# Tuning a minibinder against a MobA-like NTP transferase

The target is a MobA-like NTP transferase domain-containing protein from Pseudomonadota.

Target sequence: MSPPFPPSSAPVVIVLAAGRGERFSASGGSVHKLAALLAGRPVLEHVLAAVRSSGLPHHLVQADASRPGMGDSIAAGVRATADAPGWLILPADLPLVCGESLRAVAAALAQHAAAVPMYQGTRGHPVGFSVACRGGLLNLKGNQGAAPVLRAYQAMNSIAFLELDDIGIVTDIDTVEDLERAEVLLAAR

Starting binder: NMERMKEIAKEIEKILDELEKLLKDDPEAQKLLKRMKEAAKKMPKSEAAREEFKKLLIKLIEHVGGPEEVDKSFRIAELFGELSKLASQ

Co-folded model of the target and the binder:
Amino acid sequence: MSPPFPPSSAPVVIVLAAGRGERFSASGGSVHKLAALLAGRPVLEHVLAAVRSSGLPHHLVQADASRPGMGDSIAAGVRATADAPGWLILPADLPLVCGESLRAVAAALAQHAAAVPMYQGTRGHPVGFSVACRGGLLNLKGNQGAAPVLRAYQAMNSIAFLELDDIGIVTDIDTVEDLERAEVLLAAR
Amino acid sequence: NMERMKEIAKEIEKILDELEKLLKDDPEAQKLLKRMKEAAKKMPKSEAAREEFKKLLIKLIEHVGGPEEVDKSFRIAELFGELSKLASQ
Repeated sequence: MSPPFPPSSAPVVIVLAAGRGERFSASGGSVHKLAALLAGRPVLEHVLAAVRSSGLPHHLVQADASRPGMGDSIAAGVRATADAPGWLILPADLPLVCGESLRAVAAALAQHAAAVPMYQGTRGHPVGFSVACRGGLLNLKGNQGAAPVLRAYQAMNSIAFLELDDIGIVTDIDTVEDLERAEVLLAAR
Repeated sequence: NMERMKEIAKEIEKILDELEKLLKDDPEAQKLLKRMKEAAKKMPKSEAAREEFKKLLIKLIEHVGGPEEVDKSFRIAELFGELSKLASQ
């Protein structure tokens, strides 16, 4: 069993667990999607296990009626960890994400203001932001997530795009069908 | 398209003037903004000036924290990206 890593120079993983999961309920889900079981464990627990295996510190952002959008939730997480050397923004609905992918994104922040993981040409999660992005992240509002910060750094050609062999970075759970697909993918590992 | 790049550079200078007013009591920002205005005038014709402007812009974005200042700095980044794209054509 690995010892806990000290957080002194590592980016913090902001785990976003604030969504209502309406598409999942509409598709027939009887519980919140993060509580739904994947191979006998809640979706959220799979994500937290991957974060633990990465050795990176984390901060969980849960639902709050005072925060109506994803941008507000990201800003809250960054505010709570404002002294961190960087942040990985990880939605909690990606139960197949690997800890190695989190470490790869974190490592890229040593040389880049922002890092976006890619799976076979598709942008995935987590997106990484160095300390240079703090002001932009703290000012996020609304439902676009971190897109305004990404647009600014992409316009300056200052994003690292990391091709990773981890389908988990693009496998988010929005419907019961997504959960069923995730079961198949997990069994095949 | 040199004329379009010159138009964009002028728009960037206008936003830099607005930031100078917003950040009037911030000497570090004033130094950055002065250097950025000088580089912006040269950007349509000089790759070195574009590289200098990019470095200064990143420092400015890291330095500012107020919502209006952040918004304006992001606007500059988008305009700079458009200018740089035209320069590579």

Nothing here is measured in a lab: every structure and outcome is a computed prediction.

## 1. G65T and P67T

The binder's loop residue Gly65 hydrogen-bonds through its backbone to target Asn139, which Pro67 on helix 4 grazes. Are G65T and P67T a help, a hindrance, or neither?

Result: A large predicted hindrance, so the starting design remains the baseline. No reliable binding pose emerges, and neither mutation can be singled out.

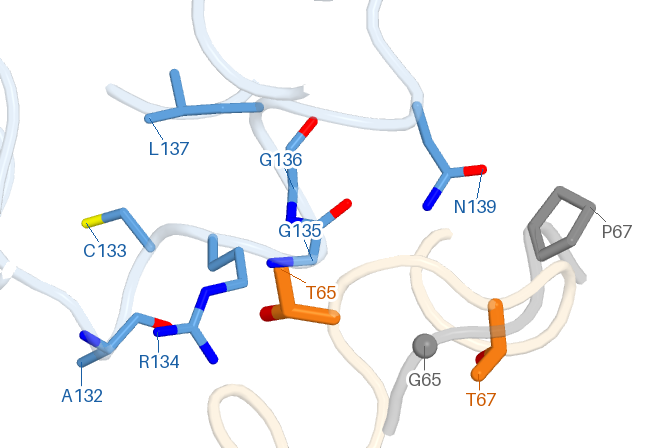
G65T and P67T overlaid on the earlier pose near target Gly135 and Asn139, with old side chains gray, new ones orange and target residues blue. In every panel, a dashed line is a polar contact in that particular model; the text counts only contacts that most of the models share.

## 2. F74L and A77V

On binder helix 4, Phe74 rests against target Gly136, Pro148, Val149 and Ala152, while Ala77 meets Ala152 and Met156. Should F74L and A77V go forward?

Result: No; predicted binding falls sharply, and the pose is uncertain. Leucine may cover too little surface, or valine may crowd alanine's spot.

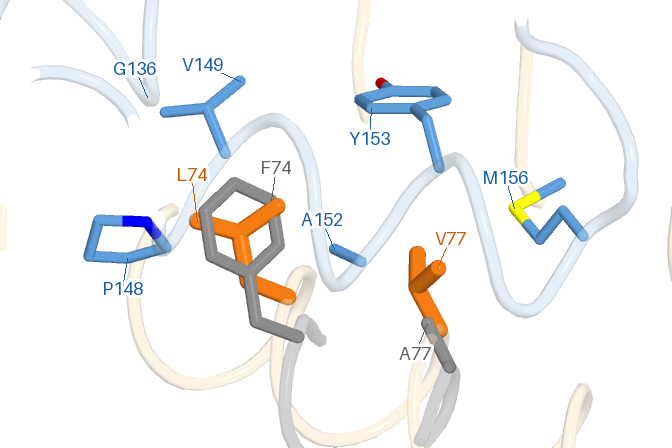
F74L and A77V beside target Pro148, Ala152 and Met156.

## 3. I61V, F74G and G81L

Binder Ile61, on helix 3, contacts target Tyr153 and Met156; Phe74 covers the Pro148 patch, and Gly81 skims Ala155. Do I61V, F74G and G81L undermine the baseline?

Result: Yes, severely, in the prediction. No convincing complex forms, plausibly in part because glycine leaves the ring's patch bare.

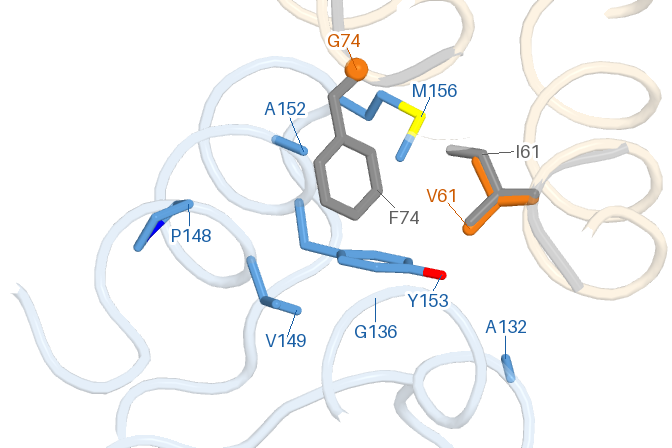
I61V and F74G overlaid on the earlier pose near target Pro148, Tyr153 and Met156.

## 4. I58M

Ile58, on binder helix 3, leans on target Met156. Does binding get worse or better with I58M?

Result: Much better, the prediction says, and this becomes the baseline. Met58 still touches Met156. Its flexible, unbranched chain may fit more snugly, though the contacts alone don't explain the gain.

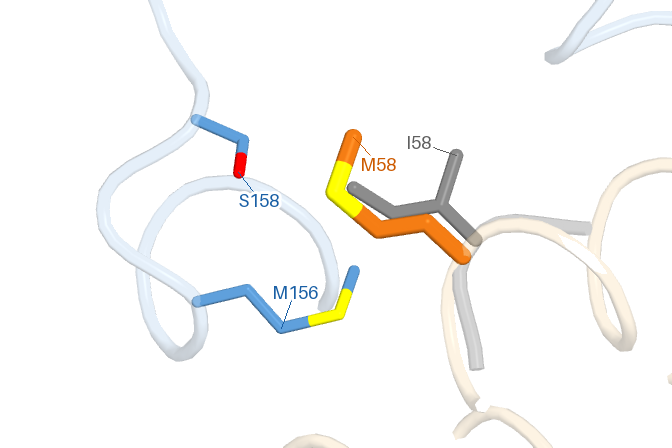
I58M beside target Met156 and Ser158.

## 5. I61L and P67A

Binder Ile61 sits against target Tyr153 and Met156, and Pro67 brushes Asn139. Do I61L and P67A improve binding?

Result: No, predicted binding is far worse. Without a dependable pose, the cause stays unclear.

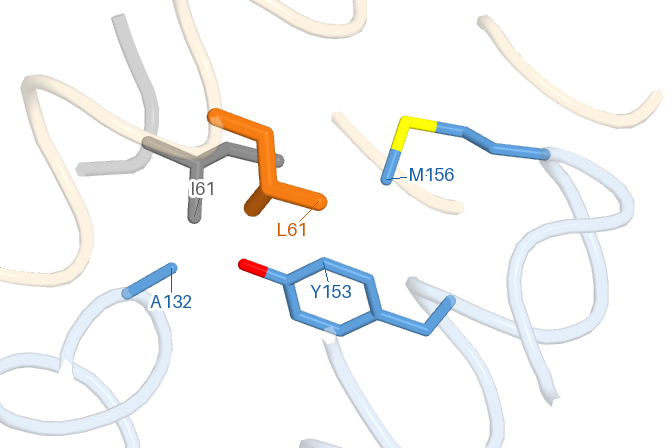
I61L overlaid on the earlier pose near target Ala132, Tyr153 and Met156.

## 6. S73A

Ser73, on binder helix 4, has no lasting target contact. If built, would S73A beat the baseline?

Result: Probably not; it is predicted to fall far short. Ala73 makes no stable contact either, but neighboring Phe74 loses target Pro148. Serine may help position that ring.

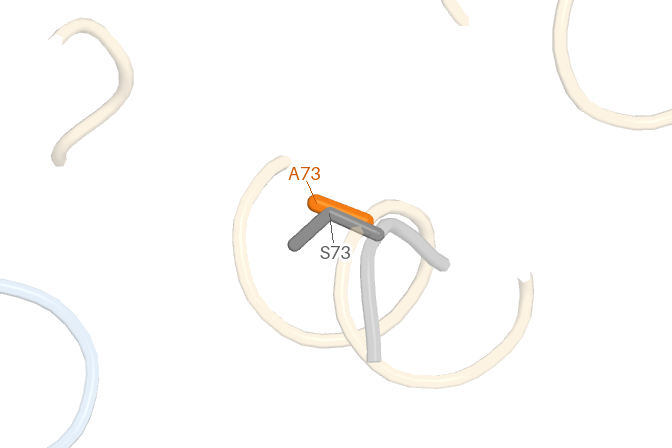
S73A, with no target residue near enough to draw.

## 7. I61L and G66T

Binder Ile61 meets target Tyr153 and Met156, while loop residue Gly66 just reaches Asn139. What is the verdict on I61L with G66T?

Result: A major predicted hindrance, with no trustworthy pose. Threonine might restrict the loop, but its effect is entangled with leucine's.

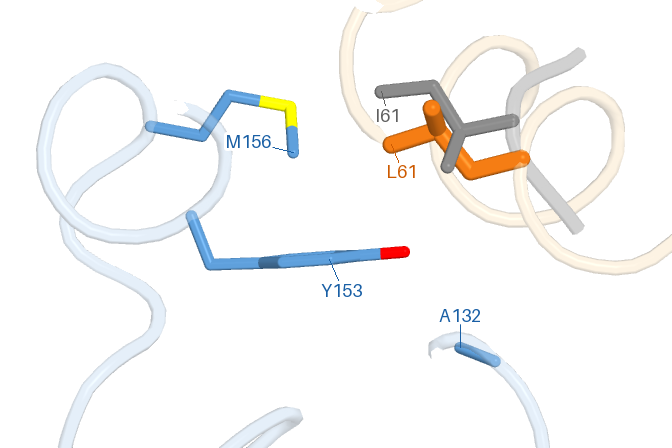
I61L beside target Ala132, Tyr153 and Met156.

## 8. F80Y and K85E

On binder helix 4, Phe80 grazes target Met156, and Lys85 has no regular target partner. Should F80Y and K85E be kept?

Result: Yes; they boost predicted binding and join the baseline. Tyr80 lightly touches target Ala155 and Met156, while Glu85 stays off the interface. Either the added hydroxyl or the charge reversal could contribute.

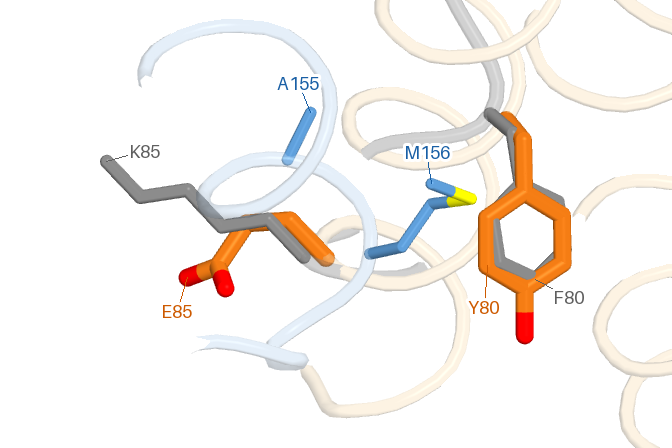
F80Y and K85E with target Ala155 and Met156.

## 9. K54R, P67E and F74L

Lys54, on binder helix 3, lies against target Met156 and hydrogen-bonds to its backbone. Binder Pro67 skims Asn139, and Phe74 spans the Pro148 patch. Do K54R, P67E and F74L undermine the baseline?

Result: Yes, predicted binding drops steeply. Arg54 preserves lysine's contacts, and Glu67 meets target Asn139 and forms a salt bridge with Lys141. Leu74, however, retains only target Ala152, suggesting that the new charge pair cannot repay the lost packing.

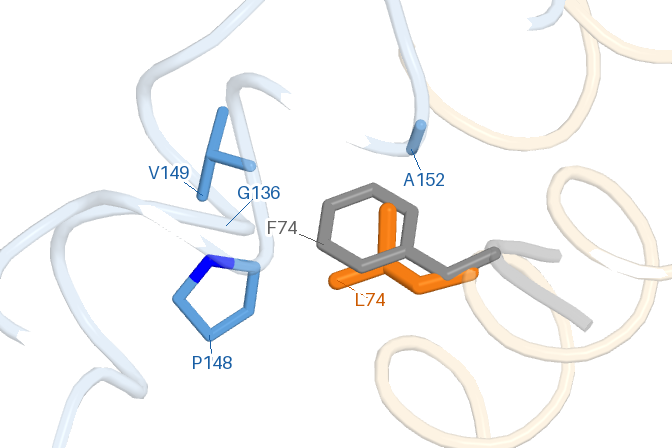
F74L beside target Gly136, Pro148, Val149 and Ala152.

## 10. K54L, E62L and V70H

Binder Lys54 hydrogen-bonds to target Met156, Glu62 on helix 3 touches Ala132, and Val70 on helix 4 touches Gly135. Is binding worse or better with K54L, E62L and V70H?

Result: Worse, as modelled, and the pose shifts. Leu62 reaches target Asn139, Leu140 and Pro148, with a backbone hydrogen bond to Gln144. Binder Met58 trades Met156 for Ala152 and Tyr153, and Phe74 gains Arg151.

Meanwhile, binder Leu54 lacks the hydrogen bond, His70 disengages, Leu57 loses Met156 and Ile61 loses Tyr153. The loosened grip around Met156 may outweigh the gains.

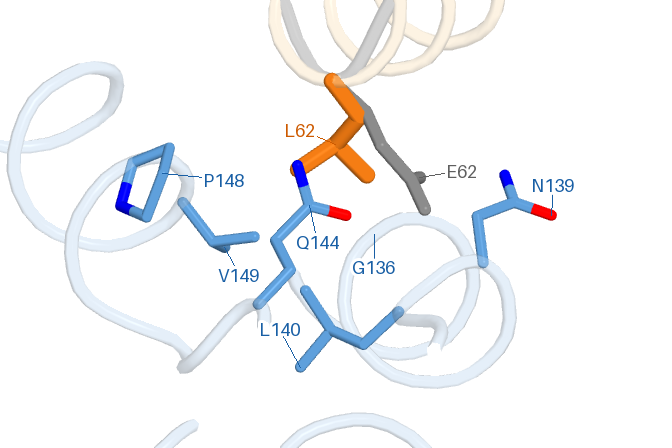
E62L near target Asn139, Leu140, Gln144 and Pro148, with the old binder overlaid on the new pose.

## 11. E62V, G65T and G66N

Binder Glu62 contacts target Ala132, while Gly65 hydrogen-bonds to Asn139 and Gly66 brushes it. Do E62V, G65T and G66N improve binding?

Result: No, they make predicted binding much worse and leave the pose unresolved. Replacing both glycines may strain the turn between helices.

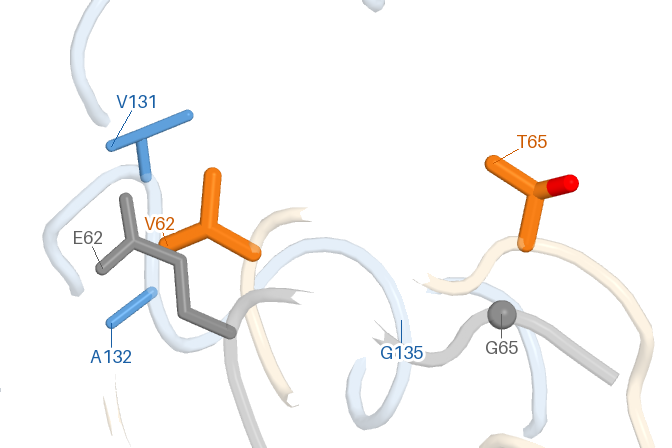
E62V and G65T beside target Val131, Ala132 and Gly135.

## 12. I61L

Binder Ile61 nestles against target Tyr153 and Met156. Would I61L alone beat the baseline?

Result: Probably not; its computed binding falls short. Leu61 keeps both partners, so the difference may lie in how isoleucine's branching fits them.

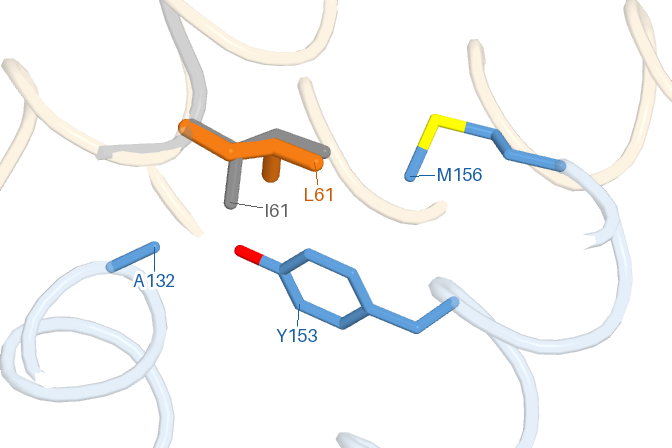
I61L with target Ala132, Tyr153 and Met156.

## 13. P67Y

Binder Pro67 makes only glancing contact with target Asn139. Is P67Y a help, a hindrance, or neither?

Result: A large predicted hindrance, even though Tyr67 lies against target Asn139 and Lys141. Proline's rigidity near the start of helix 4 may matter more than added contact.

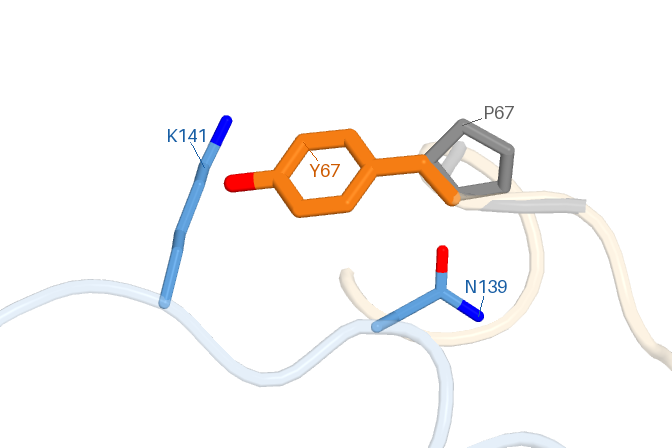
P67Y beside target Asn139 and Lys141.

## 14. K54R and F74K

Binder Lys54 holds target Met156, and Phe74 covers the nonpolar surface around Val149. Should K54R and F74K go forward?

Result: No; predicted binding suffers badly, and no credible pose appears. Placing a charge on that nonpolar surface is a likely cost, though it isn't tested alone.

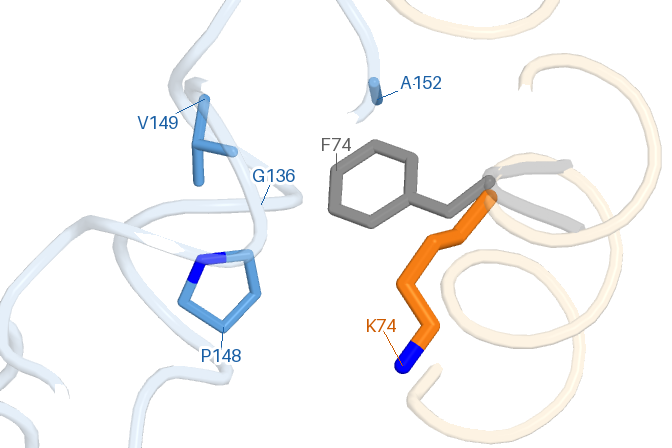
F74K overlaid on the earlier pose near target Gly136, Pro148, Val149 and Ala152.

## 15. I61F

Binder Ile61 fits against target Tyr153 and Met156. Does I61F undermine what the baseline does well?

Result: Yes, heavily, by prediction. Phe61 keeps both partners and adds target Ala152, while binder Met58 gains Tyr153. The contacts don't explain the loss; perhaps the ring is too bulky to seat well.

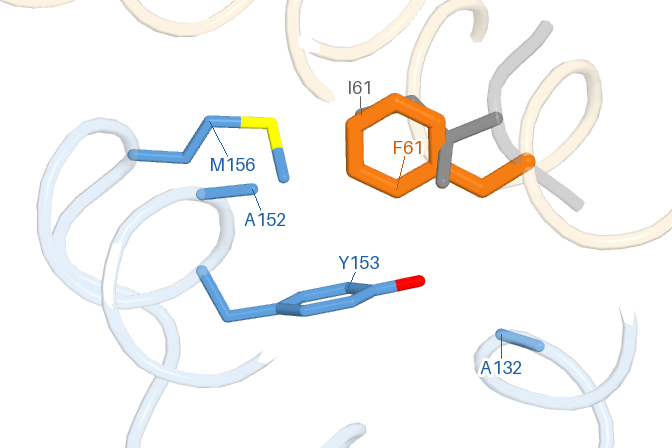
I61F beside target Ala152, Tyr153 and Met156.

## 16. E13D, G65Q and E78I

Binder Glu13, on helix 1, lacks a consistent target contact. Gly65 hydrogen-bonds to target Asn139, and Glu78 on helix 4 skims target Arg151 and Ala155. Is binding worse or better with E13D, G65Q and E78I?

Result: Better, according to the prediction, and all three are kept. Asp13 remains outside the interface, and Gln65 preserves the backbone bond, so glycine is not essential there. Ile78 settles against Arg151, possibly using its hydrocarbon stem, but no single mutation can claim the gain.

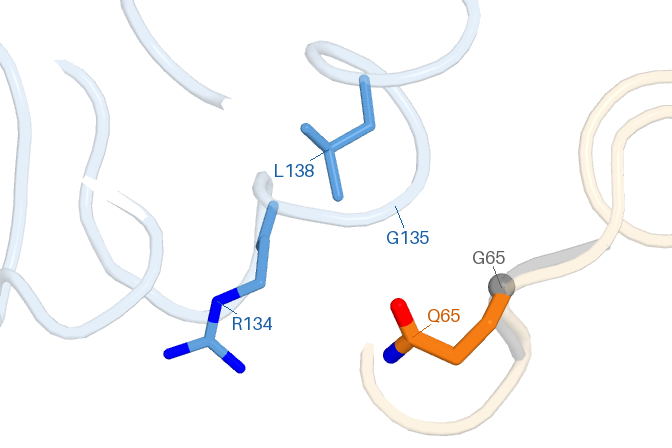
G65Q beside target Arg134, Gly135 and Leu138.

## What this target wants

The best design comes from round 16 and carries E13D, I58M, G65Q, E78I, F80Y and K85E. It is predicted to bind far better than the start, with a confidently modelled interface.

Final sequence: NMERMKEIAKEIDKILDELEKLLKDDPEAQKLLKRMKEAAKKMPKSEAAREEFKKLLMKLIEHVQGPEEVDKSFRIAILYGELSELASQ

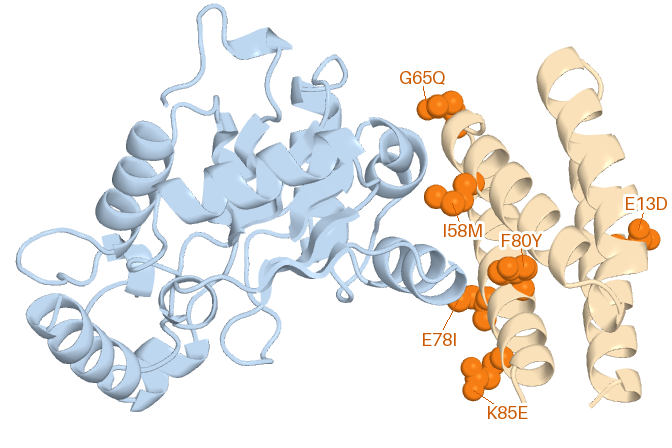
The final complex, with the target pale blue, the binder pale orange and side chains changed from the start as orange spheres.

The predictions favor surrounding target Met156 with a mostly nonpolar cradle of binder Leu57, Met58, Ile61, Ala77 and Tyr80, while Lys54 hydrogen-bonds to its backbone. Shape seems to matter: methionine beats isoleucine at 58, and isoleucine beats leucine and phenylalanine at 61.

They also favor the broad ring of binder Phe74 across target Gly136, Pro148, Val149 and Ala152. Around these anchors, binder Glu62, Val70 and Ile78 meet target Ala132, Gly135 and Arg151 respectively, and the backbone at 65 bonds to Asn139.

The predictions argue for keeping binder Pro67 and Ser73, despite their minimal contact. Smaller or charged residues at 74, threonine at 65 and replacements for Gly66 also look worth avoiding, although they appear only alongside other mutations. Extra contacts alone do not ensure better predicted binding.